The binder covers a surface made largely of loops on the GSKIP domain-containing protein from Strongyloidea. One loop presents a proline and several polar side chains, another presents a methionine and a phenylalanine, and charged residues lie nearby.

Target sequence, possibly one domain of the protein: MRSQLEEEAVEAVREFSYAVQSLCISEMLPRTNELLFLNLTTLEGKSYCIELTAKGWRIASNRADCMNGDFRQLHVHTQYFESLNQLLDSISPSYRQRFGEKLNEKLSNLGK

Starting minibinder, 68 residues: NSSKYLSKEEVAKARIDSLGEVYEEQKDDLTDENKKAIVDMIKEQIGEDYIKNFGLKKHPALQELLNQ

This is the structural model for those sequences.
Amino acid sequence: MRSQLEEEAVEAVREFSYAVQSLCISEMLPRTNELLFLNLTTLEGKSYCIELTAKGWRIASNRADCMNGDFRQLHVHTQYFESLNQLLDSISPSYRQRFGEKLNEKLSNLGK
Amino acid sequence: NSSKYLSKEEVAKARIDSLGEVYEEQKDDLTDENKKAIVDMIKEQIGEDYIKNFGLKKHPALQELLNQ
Repeated sequence: MRSQLEEEAVEAVREFSYAVQSLCISEMLPRTNELLFLNLTTLEGKSYCIELTAKGWRIASNRADCMNGDFRQLHVHTQYFESLNQLLDSISPSYRQRFGEKLNEKLSNLGK
Repeated sequence: NSSKYLSKEEVAKARIDSLGEVYEEQKDDLTDENKKAIVDMIKEQIGEDYIKNFGLKKHPALQELLNQ
């Protein structure tokens, strides 16, 4: 049985697939019941490694399978997002556009 | 027996090794404010007990930073 954290990551992979090039749980980096990493490639083609813990979603680095990024950009790498939606919104203009399009579709369906 | 799951000690060691390598490359370009923020981040991610055990021989620059 997967941990609650793994279940959250798997659901995020499914939920956000429409708005990224790829998102998958890292097989190379440490995994525990309280820690895992994901490798993200945005629609813009930019790579990120994302840490997920009880504190939230952190941009760990700008390279797959790397736990730590540029310390000169530490404000980027020390922020915890409450949701992956918020994280993607901060770094991916194409995600913001695709999310807006999906929201409009849902509102149109409700308005019938 | 899952090889995917690491102990807390193994995770702490992996984090220290990653942090030490990056810090060694960048230390000459970092401000004192950057260094203070790095120390806080290391303590949050790793914890004081593991820092004493792992922030030693392999990463002399990181050890110096943490000793202040």

Every structure and binding effect here is computed, and none is an experimental finding. Each round makes substitutions in the parent, the best design so far.

## Round 1: K4R+S18L

Binder Lys4 sits in a loop near the like-charged target Arg31, while Ser18, in helix 1, rests against target Met67 and hydrogen-bonds to Asn68. What does K4R+S18L do?

Result: Predicted affinity is far lower, and the binder cannot be placed reliably. Leucine cannot make serine's side-chain hydrogen bond, a plausible cause, though Arg4 may contribute.

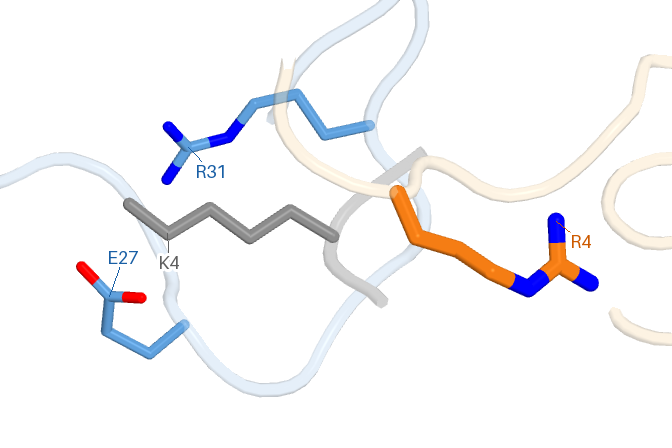
K4R laid onto the parent's pose, with the old side chain gray, the new one orange, and target Glu27 and Arg31 blue. Throughout, dashed lines are the polar contacts of just the one model drawn; some don't hold up in repeat predictions, and the text doesn't count them.

## Round 2: A14H+L30W

Binder Ala14, in helix 1, grazes target Pro30 and Met67, and loop residue Leu30 lies against target Phe71 and Arg72. How do the larger side chains of A14H+L30W fare?

Result: The variant is predicted to bind worse, with no dependable bound arrangement. Crowding at either position could be responsible.

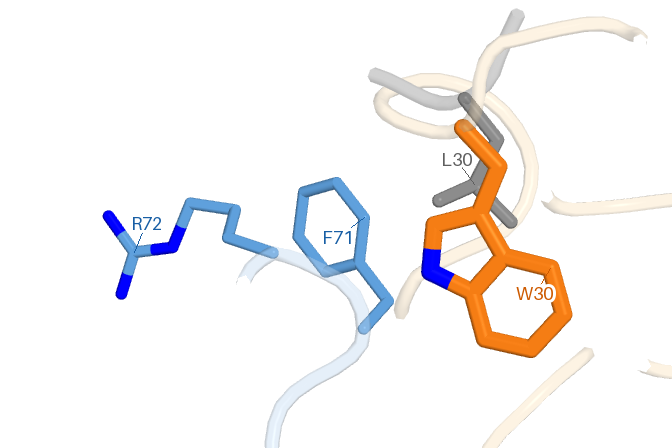
L30W beside target Phe71 and Arg72.

## Round 3: S18H+N34S

Binder Ser18 meets target Met67 and Asn68, while Asn34, in helix 2, only brushes target Phe71 and Leu74. What follows from S18H+N34S?

Result: This is a much poorer predicted binder, and its placement is uncertain. A ring may not fit where serine does, but the two substitutions cannot be separated.

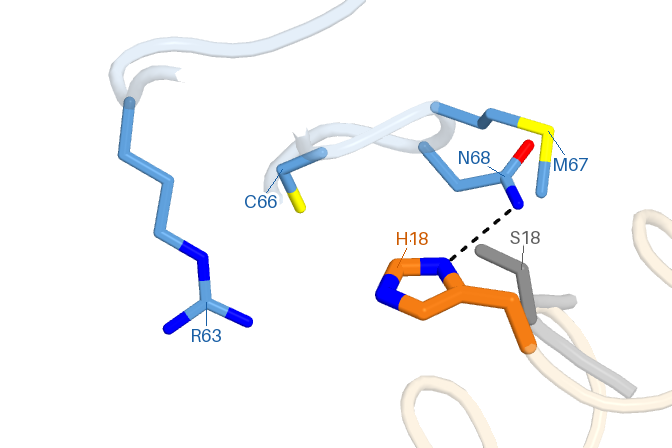
S18H near target Met67 and Asn68.

## Round 4: L6E

Binder Leu6, in the N-terminal loop, leans on target Pro30 and pairs backbone to backbone with Arg31. What happens when L6E puts a charge here?

Result: The variant is expected to be a stronger binder and becomes the parent. Binder Glu6 keeps those contacts and adds a hydrogen bond to the backbone of target Arg31, while binder Val11 gains contact with target Leu35. The added bond probably steadies the pairing of the loops.

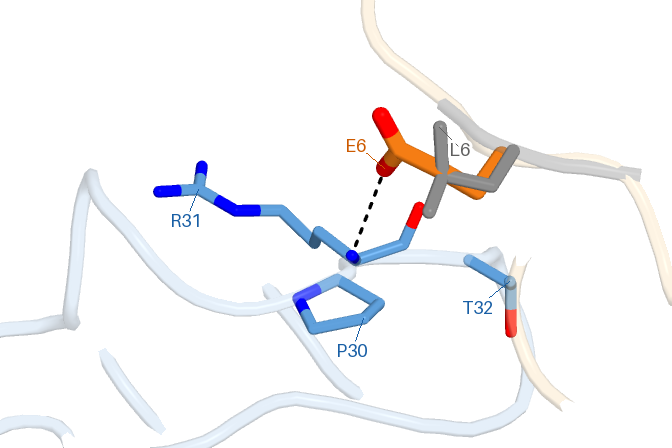
L6E alongside target Pro30, Arg31 and Thr32.

## Round 5: Q45Y

Binder Gln45, in helix 2, scarcely reaches target Arg58. Does the aromatic ring of Q45Y suit this spot?

Result: Predicted affinity is lower. Tyr45 hydrogen-bonds to target Tyr80 and binder Val22 reaches target Asn68, but binder Tyr23 loses its packing against target Phe71. The new bond may come at the cost of fit elsewhere.

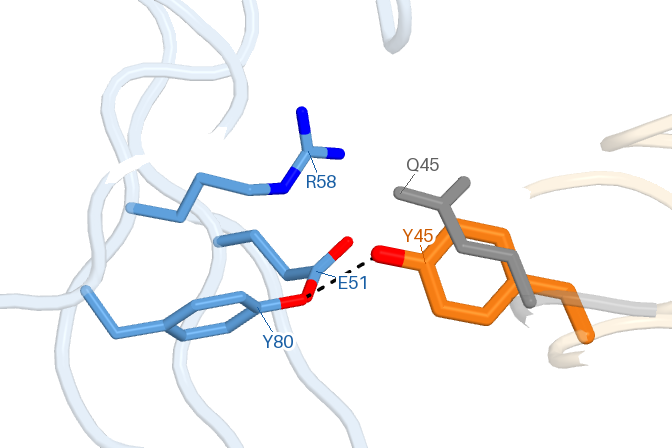
Q45Y with target Glu51, Arg58 and Tyr80.

## Round 6: L19I

Binder Leu19, in helix 1, lies against target Asn68 and Phe71. Does moving its branch point with L19I matter?

Result: The substitution is predicted to be helpful and is carried forward. Ile19 keeps only the Phe71 contact, and binder Gln26 gains a hydrogen bond to target Asp70. Removing leucine may let the helix settle better against this loop.

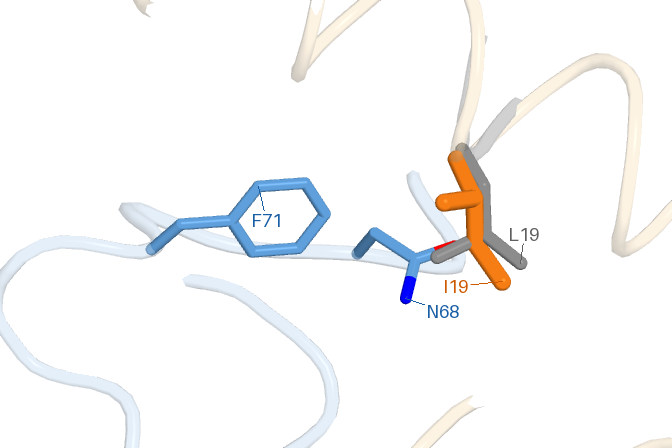
L19I next to target Asn68 and Phe71.

## Round 7: Q26A+D29A

Late in helix 1, binder Gln26 hydrogen-bonds to target Asp70 and the backbone of Phe71, while binder Asp29 now just skims target Arg72. What does Q26A+D29A bring?

Result: The pair is predicted to be very harmful, leaving no trustworthy model of the complex. Losing glutamine's hydrogen bonds seems the likelier cause, although the lost negative charge could matter too.

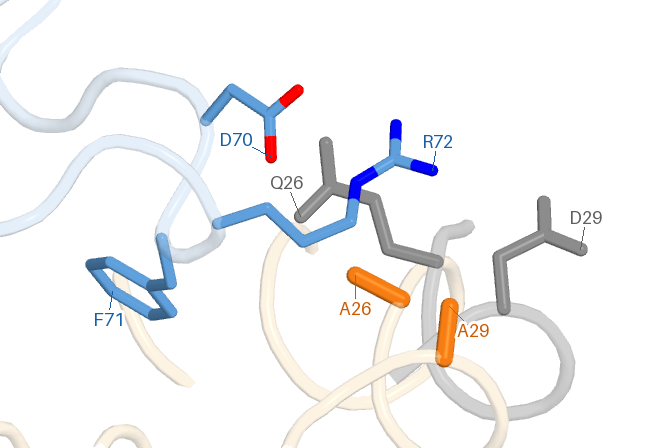
Q26A+D29A facing target Asp70, Phe71 and Arg72.

## Round 8: S18Y

Binder Ser18 touches target Met67 and hydrogen-bonds to Asn68. How does S18Y, which carries the hydroxyl on a ring, compare?

Result: The variant is predicted to bind far worse and has no well-defined position on the target. This substitution stands alone and agrees with the leucine and histidine variants, suggesting that the site has room only for something small.

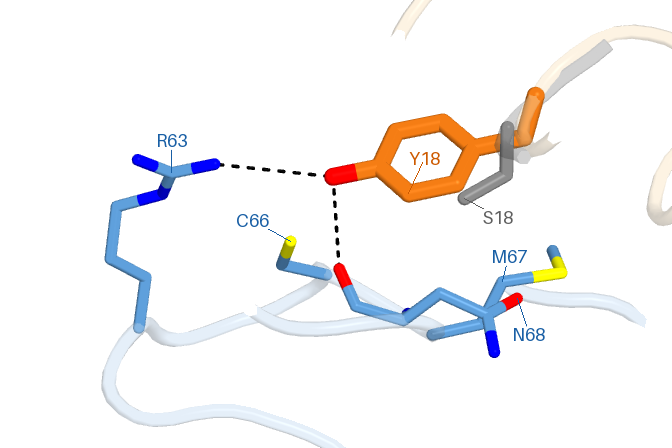
S18Y near target Met67 and Asn68.

## Round 9: Y5W+I38F

Binder loop residue Tyr5 hydrogen-bonds to the target's Glu6 and nestles against it, Arg31, Thr32 and Asn33. Binder Ile38, in helix 2, contacts target Phe71 and Leu74. What comes of Y5W+I38F?

Result: A much weaker binder is expected. Phe38 keeps the same partners, but Trp5 shifts to target Leu29 and Pro30, and binder Glu6 loses its hold on target Pro30 and Arg31. That disruption probably outweighs new packing by binder Val11 and Asp29, though neither substitution is tested alone.

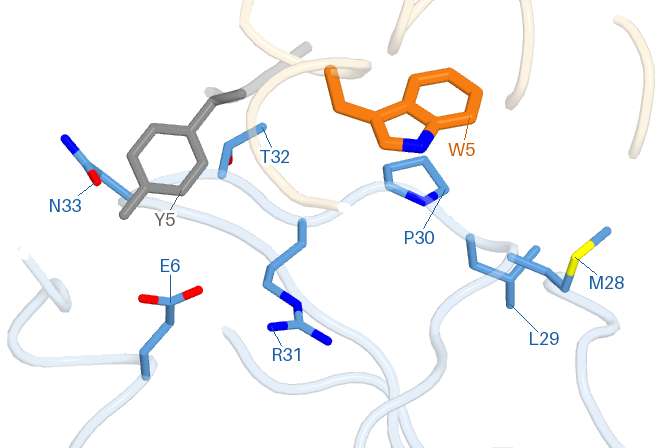
Y5W with target Glu6 and the stretch from Met28 to Asn33.

## Round 10: N34Q

Binder Asn34 now lightly touches target Phe71 and Arg72. What does the extra length of N34Q do?

Result: This is a poorer predicted binder. Gln34 makes only glancing contact with those residues and target Leu74, which does not explain the drop.

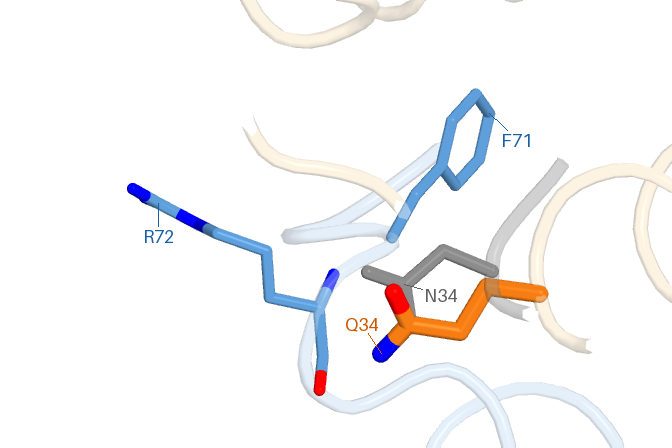
N34Q beside target Phe71 and Arg72.

## Round 11: Y5E+N34I

Binder Tyr5 lies along target Arg31 to Asn33 and bonds to target Glu6, while binder Asn34 skirts target Phe71 and Arg72. Where does Y5E+N34I lead?

Result: Predicted affinity is much lower, and no convincing complex emerges. Trading the ring for a negative charge near target Glu6 is a likely reason, but Ile34 may share the blame.

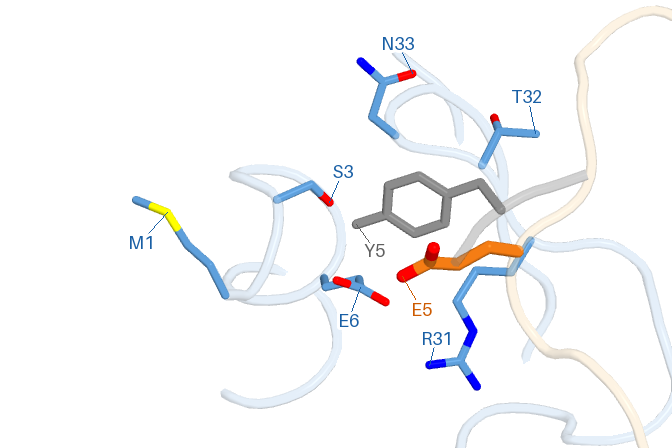
Y5E laid onto the parent's pose, near target Glu6, Arg31, Thr32 and Asn33.

## Round 12: I19A

Binder Ile19 rests on target Phe71. What if I19A cuts it back to a methyl group?

Result: The substitution is predicted to be harmless, and the parent keeps Ile19. Alanine only grazes target Asn68 and Phe71, so the gain in round 6 may owe more to removing leucine than to isoleucine's packing.

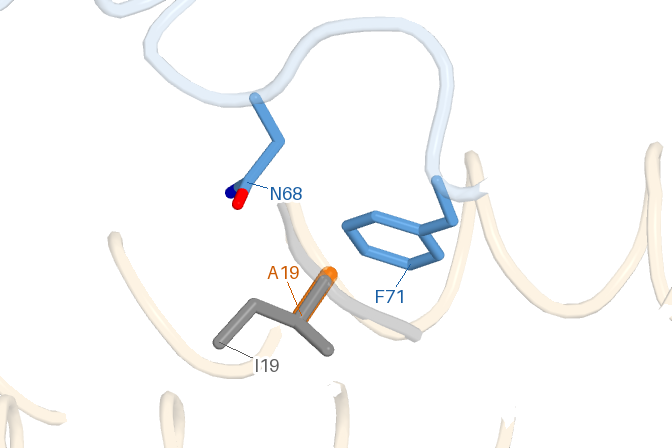
I19A next to target Asn68 and Phe71.

## Round 13: V22K+I38L

Binder Val22, in helix 1, touches target Phe71, and binder Ile38 touches both Phe71 and Leu74. How does V22K+I38L fare?

Result: The variant is predicted to bind better and becomes the parent. Lys22 stretches along target Asn68, Gly69 and Phe71, while Leu38 keeps isoleucine's partners. Binder Ala37 gains target Leu74, and binder Met41 leaves Phe71. Lysine's long chain may cover the loop more fully, but the credit belongs to the pair.

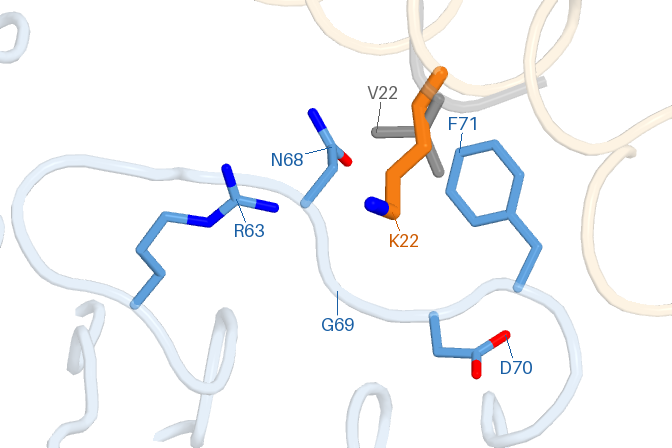
V22K with target Arg63 and Asn68 to Phe71.

## Round 14: Y23F

Binder Tyr23, in helix 1, makes only marginal contact with target Phe71. Does removing its hydroxyl with Y23F count?

Result: Predicted affinity is about the same, and the parent stands. Phe23 is just as peripheral, so the hydroxyl seems dispensable.

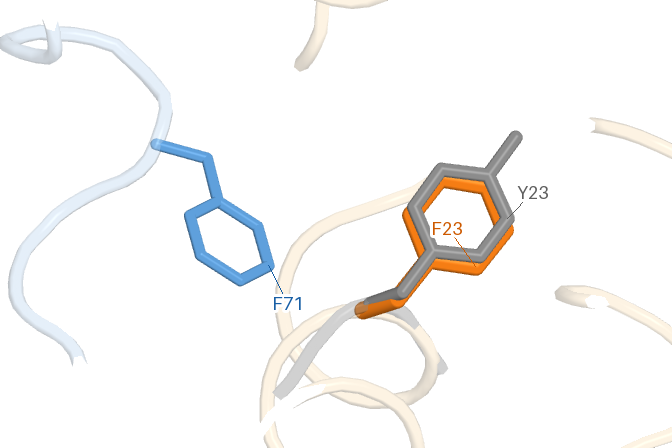
Y23F beside target Phe71.

## Round 15: L38V

Binder Leu38 sits against target Phe71 and Leu74. What does shortening it with L38V do?

Result: The variant is predicted to bind about as well, and Leu38 stays. Val38 keeps only Phe71, which binder Tyr23 and Met41 now also press against, perhaps compensating.

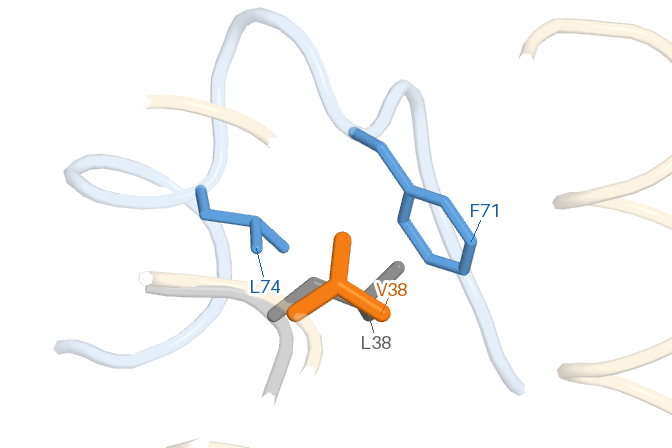
L38V with target Phe71 and Leu74.

## Round 16: K8N+A14L

In helix 1, binder Lys8 brushes target Glu34, and binder Ala14 brushes target Pro30 and Met67. What is the effect of K8N+A14L?

Result: Predicted affinity is essentially unchanged, so the parent is retained. Leu14 settles on target Pro30 while binder Arg15 loses its contact with target Met67, possibly an even trade.

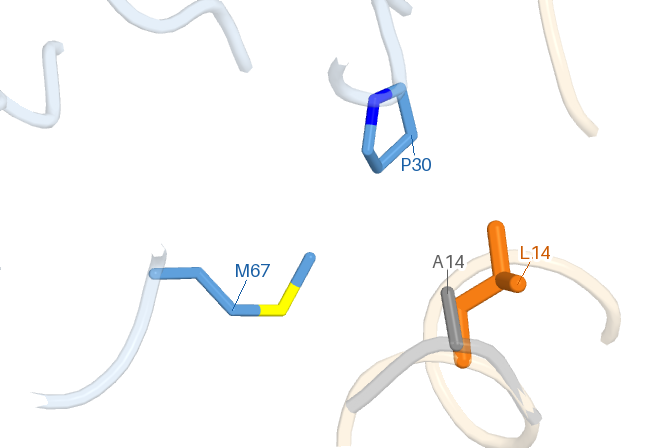
A14L near target Pro30 and Met67.

## What the target wants

The best design carries L6E+L19I+V22K+I38L and is a far better predicted binder than the start, with a confidently modelled interface.

Final sequence: NSSKYESKEEVAKARIDSIGEKYEEQKDDLTDENKKALVDMIKEQIGEDYIKNFGLKKHPALQELLNQ

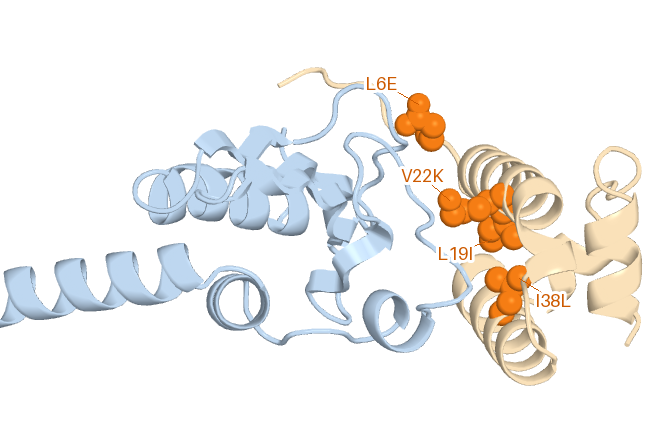
The final complex, with the target pale blue, the binder pale orange, and side chains that differ from the start as orange spheres.

The predictions favor a binder that holds both target loops. Along target Pro30 to Asn33, they favor tyrosine at binder position 5 and a hydrogen-bonding glutamate at 6. Along target Met67 to Arg72, they favor a small polar serine at 18, a hydrogen-bonding glutamine at 26, and aliphatic packing around target Phe71 from binder Ile19, Leu30 and the paired Lys22 and Leu38. Alanine at 19 or valine at 38 serves about equally well. Salt bridges from binder Arg15 to target Glu51 and binder Glu44 to target Lys55 add to the modelled interface, though no round tests them.

The predictions argue against bulk at binder position 18, glutamine at 34 and tyrosine at 45. From paired substitutions only, they also discourage replacing Tyr5, trimming Gln26 and Asp29, or combining His14 with Trp30.